Client: The target is the bacterial UPF0235 protein UR30_C0007G0024, with this sequence: MLEKLKNHLASNSPTYLRVKVIPKSTKTEIVEILDDETIKIRLNAAPEKGKANIELIAYLSKTFKIPKNNITIISGHATPLKLIKII

The starting binder is: QLKELRRREPNQFFFFRTYIAYMLRKNGLKEEYEEFKEYLKEIEGEEGEEYEEEEEEGPEFDEQDVRYLRRNFPSRIRALMRLVRRRRNQ

The predicted pose of the binder on its target:
């Protein structure tokens, strides 16, 4: 599942992802990828929305080896369920 | 149609339904927006309802995003734009 997503991102641009975040965790990691392709990610970040979003972008950048400037939160800046664009 | 899209292409569905909701709200189409929310409840259940009740600064769609939607959902984007244009002419 995760390797399939990595391969898709490597060969497709733009890609739009549905991400559900769980803040205030002790570790930042992908928890699971649901059958509807929602990516659940726990974040080691304070509950402030700006801090969680920064941590999310950094994590996605590191995990998928994508420049941070190529990752955009299109929708859901203040909510757990987010629409993410990757180019 | 949207139900089948959700099953086959869930990320494209989420992108498209997010854009529709945004355009309906942005253009003051309250009745159409409420009808669309009821339709989404039927397809997505309670999770969809909670998402649409979020109050936030609007989504930030750029021209690339709109071109992607028009390329992938041409008839539905045309229908949305006809609805938006009709409201504007009233």
């Amino acid at each position: 599942m995760l390797e399939k997503l990595k391969n898709h991102l490597a060969s497709n641009s733009p890609t739009y992802l549905r991400v559900k975040v769980i803040p205030k965790s002790t570790k930042t990691e992908i928890v699971e990828i649901l059958d509807d392709e929602t990516i659940k990610i726990r974040l080691n970040a304070a509950p402030e929305k700006g801090k969680a979003n920064i941590e999310l972008i950094a994590y996605l950048s590191k995990t998928f080896k994508i420049p941070k400037n190529n990752i955009t939160i299109i929708s859901g800046h203040a909510t757990p369920l987010k629409l993410i664009k990757i180019i | 149609q949207l139900k089948e899209l959700r099953r086959r292409e869930p990320n494209q569905f989420f992108f498209f339904r997010t854009y529709i909701a945004y355009m309906l709200r942005k253009n003051g189409l309250k009745e159409e927006y409420e009808e669309f929310k009821e339709y989404l409840k039927e397809i997505e259940g309670e999770e969809g309802e909670e998402y649409e009740e979020e109050e936030e600064e609007g989504p930030e769609f750029d021209e690339q995003d709109v071109r992607y939607l028009r390329r992938n959902f041409p008839s539905r984007i045309r229908a949305l734009m006809r609805l938006v244009r009709r409201r504007r002419n009233q």

Consultant: The structures and binding effects here are all predictions, so experiments might show something different.

Client: In the first trial, how does changing binder Phe61 to Leu affect recognition of the target?

Consultant: Predicted recognition suffers. Phe61 reaches from a loop to rest against target Ile74 and Leu83. The variant has no reliable pose, but the smaller leucine may cover that hydrophobic patch less well.

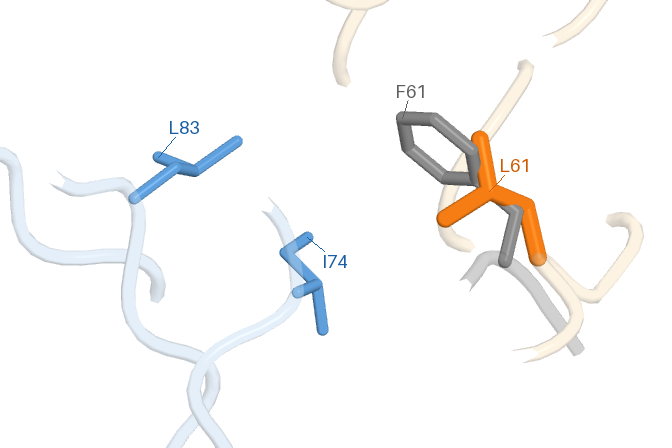
Phe61 to Leu, with the old side chain in gray, the new one in orange, and target Ile74 and Leu83 in blue. Each close-up shows one of several predicted models, with close polar atoms joined by dashes; only those that persist from model to model count as bonds in the text.

Client: Is a variant with Phe15 to Trp and Glu60 to Asp a stronger or weaker binder than the start?

Consultant: Far weaker, by prediction. Binder Phe15, in helix 2, lies against target Tyr16 and Leu83, while loop residue Glu60 makes a backbone hydrogen bond with target Ile74. The variant cannot be placed confidently, and this trial cannot separate the substitutions.

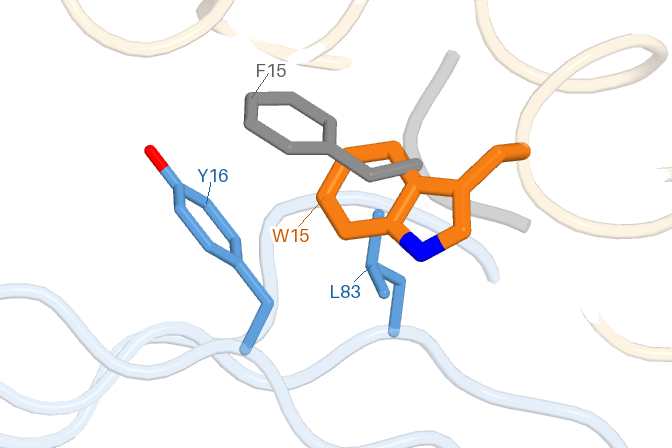
Phe15 to Trp beside target Tyr16 and Leu83.

Client: Is the interaction likely to be reinforced by Phe15 to Trp alone?

Consultant: No, it is predicted to be badly undermined, again without a dependable pose. Tryptophan is thus enough to do the damage, perhaps because its larger ring does not fit against target Tyr16 and Leu83.

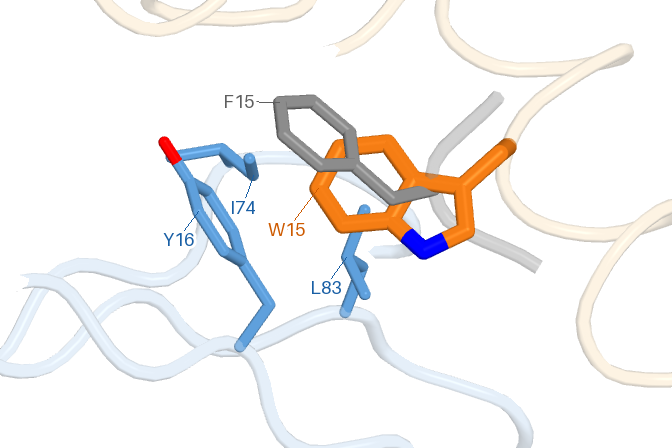
Phe15 to Trp with target Tyr16, Ile74 and Leu83.

Client: Tell me whether Glu60 to Lys hurts or helps the binder.

Consultant: It helps predicted binding, giving the best design so far. The backbone bond to target Ile74 survives, and binder Asn11 gains a hydrogen bond to the backbone of target Arg18. Lysine may ease repulsion within the binder's very acidic loop.

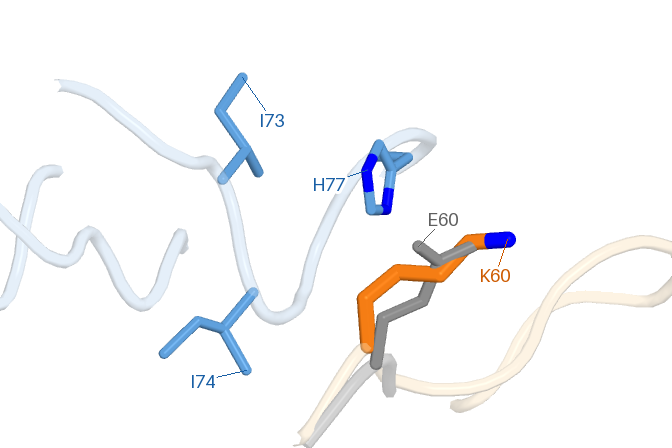
Glu60 to Lys near target Ile73, Ile74 and His77.

Client: Does adding Tyr68 to Thr strengthen the binder's hold?

Consultant: Yes, modelled binding strengthens, and the substitution is kept. This helix 4 tyrosine leans on target Pro14 and Tyr16, whereas threonine only grazes them. The large ring seems dispensable, though reduced contact does not explain the gain.

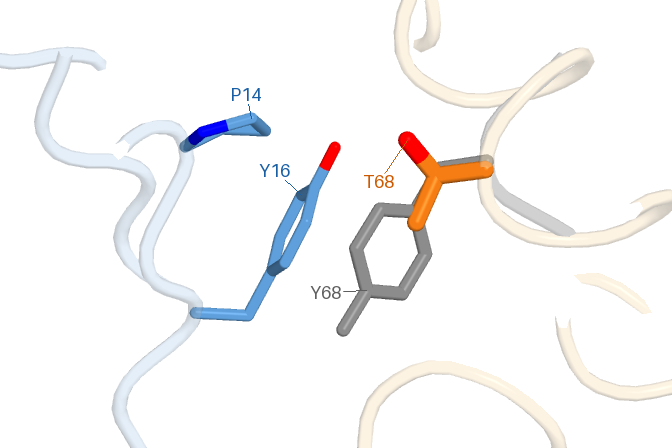
Tyr68 to Thr beside target Pro14 and Tyr16.

Client: What is the binding consequence of Lys3 to Arg in the binder?

Consultant: None is predicted, so lysine stays. Both side chains are positive, and neither makes lasting contact with the target from this helix 1 position.

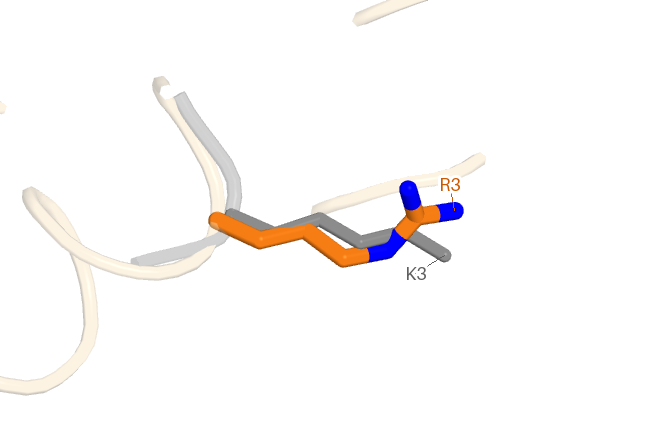
Lys3 to Arg, with no target residue close enough to draw.

Client: How is recognition affected by the binder substitutions Pro10 to Lys and Pro59 to Thr?

Consultant: Predicted recognition looks essentially the same, so neither is kept. In helix 2, Pro10 touches target Asp36 and Glu37; lysine forms a salt bridge with Asp36 but approaches the target's positive Arg18, effects that may cancel. In the loop, Pro59 touches target Ile74 and Ser75; threonine keeps only Ser75, adding a hydrogen bond to it.

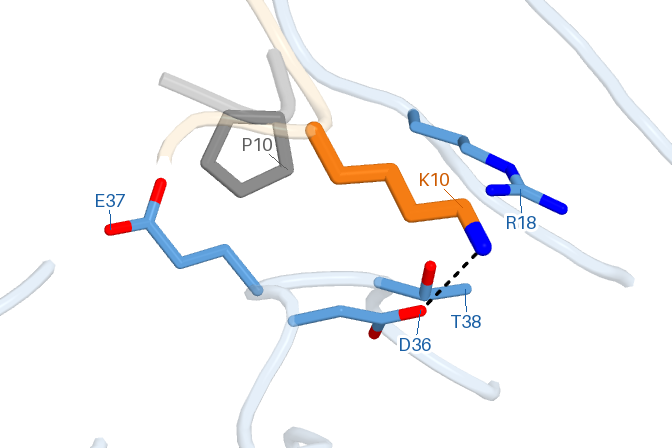
Pro10 to Lys with target Arg18, Asp36, Glu37 and Thr38.

Client: Is the Asp65 to His variant a stronger or weaker binder than the best design so far?

Consultant: Much weaker in the predictions. From helix 4, Asp65 nestles against target Tyr16 and Lys85, hydrogen bonding to the first and forming a salt bridge with the second. No trustworthy pose emerges with histidine, which is bulkier, mostly neutral and probably unable to serve both partners.

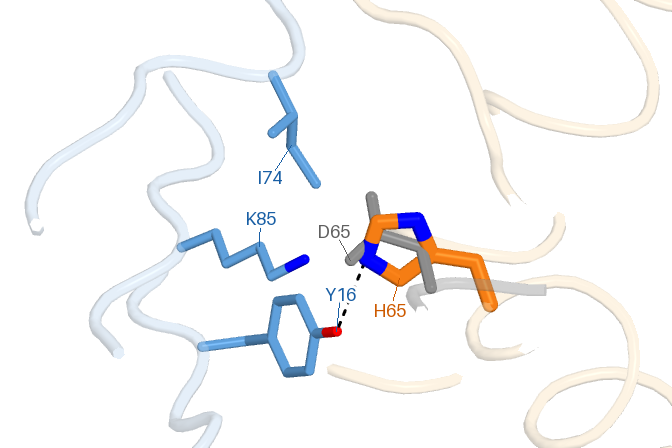
Asp65 to His with target Tyr16, Ile74 and Lys85.

Client: Is changing binder Phe16 to Leu likely to reinforce the interaction?

Consultant: Yes, reinforcement is expected, and leucine is carried forward. Neither residue steadily touches the target from this helix 2 position, but binder Glu44 gains a salt bridge with target Arg18. The benefit may be indirect, through the binder's own packing.

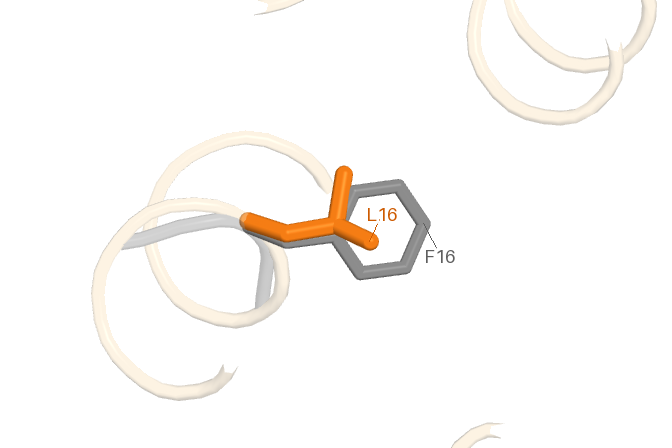
Phe16 to Leu, with no target residue within drawing range.

Client: On this updated binder, does Lys3 to Arg hurt or help?

Consultant: Neither, according to the predictions, and it is left out. The position still has no steady partner on the target.

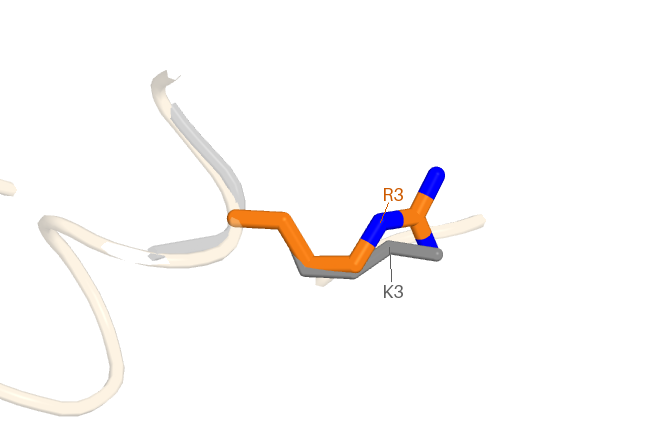
Lys3 to Arg, with the target too distant to show.

Client: Does Asp65 to Val strengthen how the binder holds on?

Consultant: No, computed binding gets far weaker. The pose is uncertain, but nonpolar valine can supply neither the hydrogen bond to target Tyr16 nor the salt bridge to target Lys85, which plausibly explains the loss.

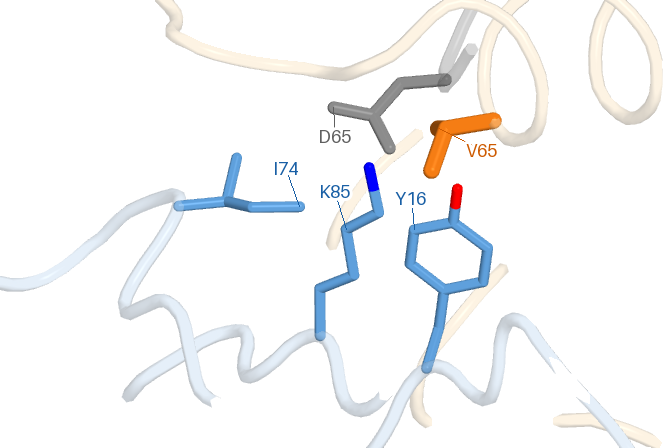
Asp65 to Val, laid onto the earlier design's pose, with target Tyr16, Ile74 and Lys85.

Client: Briefly, what follows from combining Glu56 to Leu and Pro59 to Ala in the binder?

Consultant: Predicted improvement, and both loop substitutions are kept. Position 56 has no stable target contact before or after, and alanine rests on target Ser75 as proline does. Binder Glu55 gains a backbone-to-backbone hydrogen bond with target Gly76, although binder Lys60 leaves target His77 and binder Arg17 nears the like-charged target Arg18. The loop may settle more favorably, but neither substitution can be credited alone.

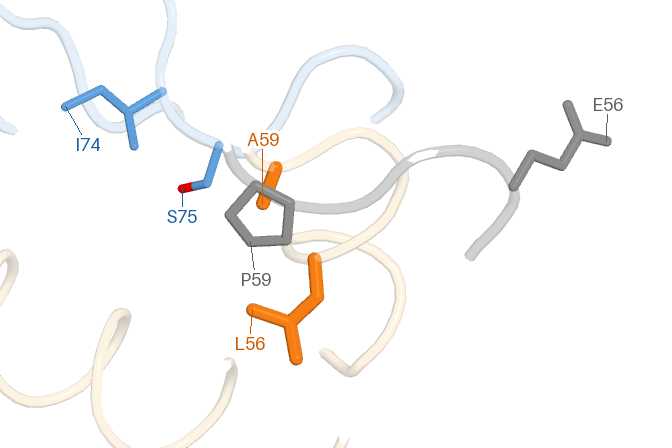
Pro59 to Ala and Glu56 to Leu, with target Ile74 and Ser75.

Client: Could you help me understand the effect of binder Asn11 to Phe on recognition?

Consultant: Modelled recognition suffers greatly. Asn11, in helix 2, touches target Tyr16 and hydrogen bonds to target Glu37 and the Arg18 backbone. Phenylalanine spreads across target Leu5, His8, Thr15, Tyr16, Leu17 and Glu37 but forfeits those bonds. Binder Phe15 also loses target Leu83, and binder Gln64 loses target Pro14. Broader packing apparently cannot replace well-placed polar bonds.

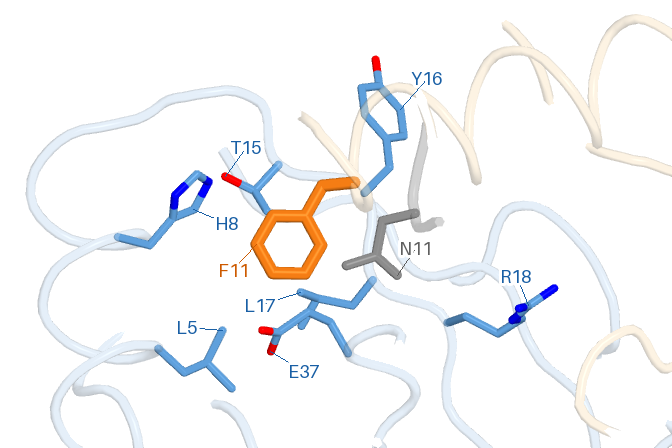
Asn11 to Phe among target Leu5, His8, Thr15, Tyr16, Leu17, Arg18 and Glu37.

Client: Does Phe14 to Tyr make a stronger or weaker binder than the best design so far?

Consultant: A weaker one, as computed. From helix 2, Phe14 fits against target Arg18, Leu81, Lys82 and Leu83, while tyrosine retains only Arg18. Its added hydroxyl may be hard to accommodate against the leucines and the hydrocarbon stems of the charged residues.

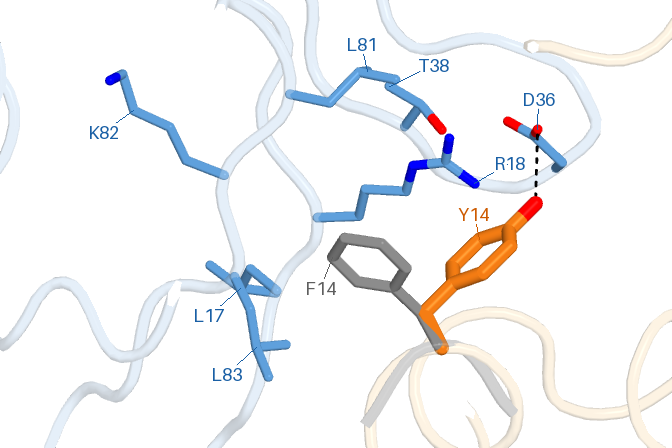
Phe14 to Tyr with target Leu17, Arg18, Asp36, Thr38, Leu81, Lys82 and Leu83.

Client: Is the interaction likely to be reinforced by binder Arg17 to Glu?

Consultant: No, the predictions suggest it is undermined. Reversing this helix 2 charge removes a repulsion with target Arg18, yet glutamate merely brushes that residue, forming no salt bridge. The binder's loop also shifts: Ala59 leaves target Ser75, Glu52 meets target Thr79, and Glu55 trades its backbone bond with target Gly76 for a hydrogen bond to the His77 backbone. The cause of the decline is unclear.

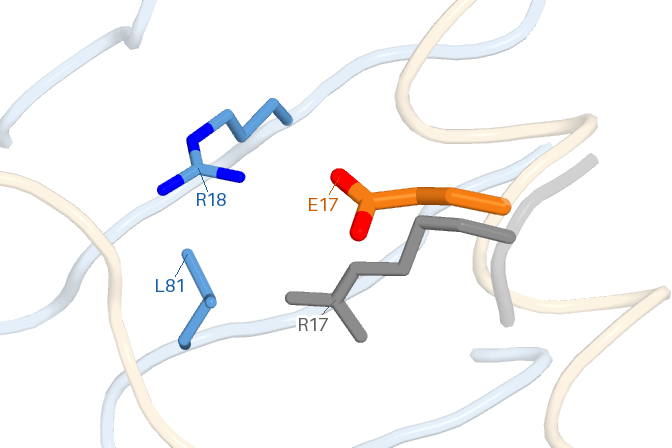
Arg17 to Glu near target Arg18 and Leu81.

Client: Say whether Glu57 to Asp together with Arg76 to Ile hurts or helps the binder.

Consultant: The pair hurts predicted binding. Loop residue Glu57 skims target His77 and Ala78, contacts the shorter aspartate loses. Binder position 76, in helix 5, has no steady target contact either way. The previous trial's loop shift recurs, and neither substitution can be singled out.

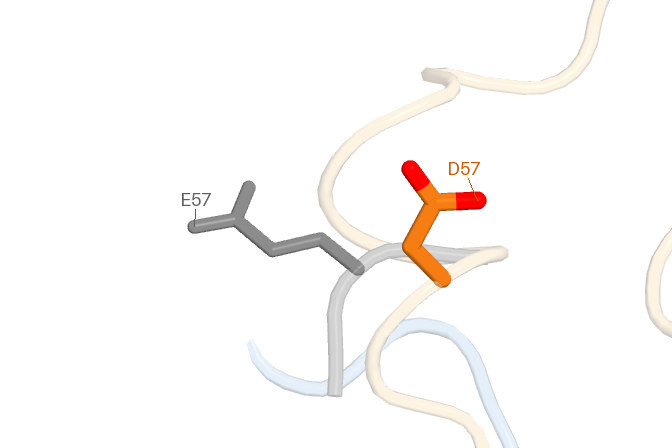
Glu57 to Asp, with the old binder laid onto the new pose and no target residue near enough to draw.

Client: Does Asp65 to Trp tighten the binder's grip?

Consultant: No, binding is expected to be much weaker. Tryptophan yields no convincing placement. Since histidine and valine also fare badly despite their different sizes, losing the carboxylate that engages target Tyr16 and Lys85 is the likeliest shared cause.

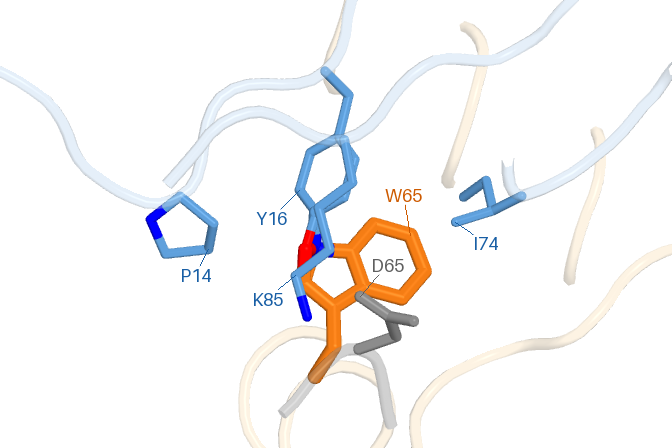
Asp65 to Trp with target Pro14, Tyr16, Ile74 and Lys85.

Client: Sum up the consequence of Phe14 to Tyr plus Gly58 to Ile in the binder.

Consultant: Predicted decline. Tyrosine keeps target Arg18, Leu81 and Leu83 here but loses Lys82. In the loop, isoleucine gives up glycine's faint contact with target Ile74 and His77, and the same loop shift appears. Tyrosine is unfavorable alone, so isoleucine's contribution is uncertain.

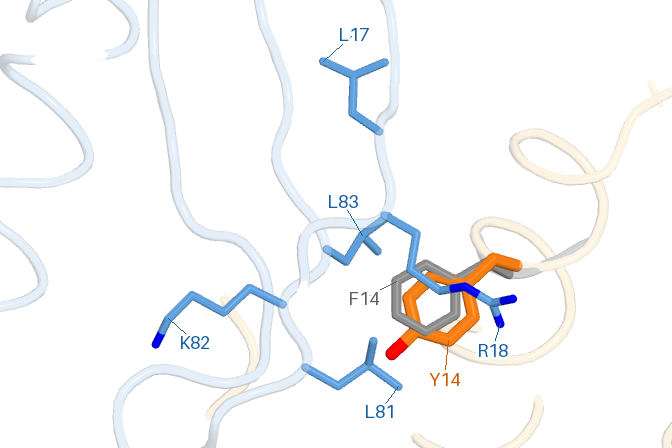
Phe14 to Tyr with target Leu17, Arg18, Leu81, Lys82 and Leu83.

Client: Which design is best overall?

Consultant: The one combining Phe16 to Leu, Glu56 to Leu, Pro59 to Ala, Glu60 to Lys and Tyr68 to Thr. Its modelled interface is confident, and its predicted binding is far better than the start's. Its sequence is: QLKELRRREPNQFFFLRTYIAYMLRKNGLKEEYEEFKEYLKEIEGEEGEEYEEEELEGAKFDEQDVRTLRRNFPSRIRALMRLVRRRRNQ

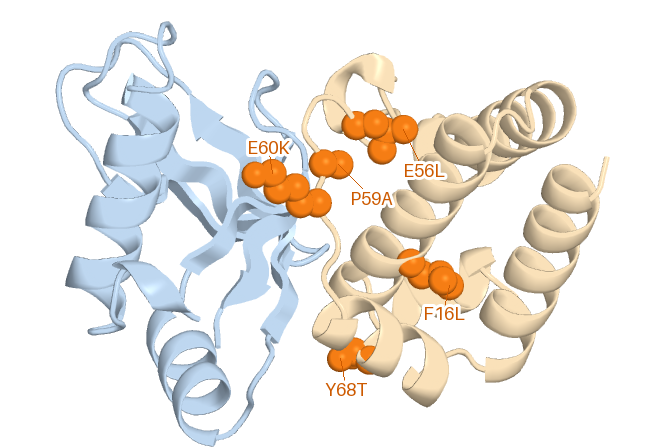
The whole final complex, with the target pale blue, the binder pale orange and side chains that differ from the start as orange spheres.

Client: What does this target want from a binder?

Consultant: The predictions favor phenylalanines at binder positions 14, 15 and 61, covering the target's strands around Tyr16, Ile74, Leu81 and Leu83. They also favor short polar anchors: Asn11 for target Glu37 and the Arg18 backbone, and Asp65 for target Tyr16 and Lys85, with binder Asp62 and Gln64 also engaging that lysine. The preferred loop bonds through its backbone, from Glu55 and Lys60 to target Gly76 and Ile74.

Modelled gains come from around these anchors, with leucine at binder position 16, lysine at 60, threonine at 68, and Leu56 paired with Ala59. The predictions argue against resizing those phenylalanines, replacing Asn11 with an aromatic ring, removing the charge of Asp65, or assuming that an acid near target Arg18 must help.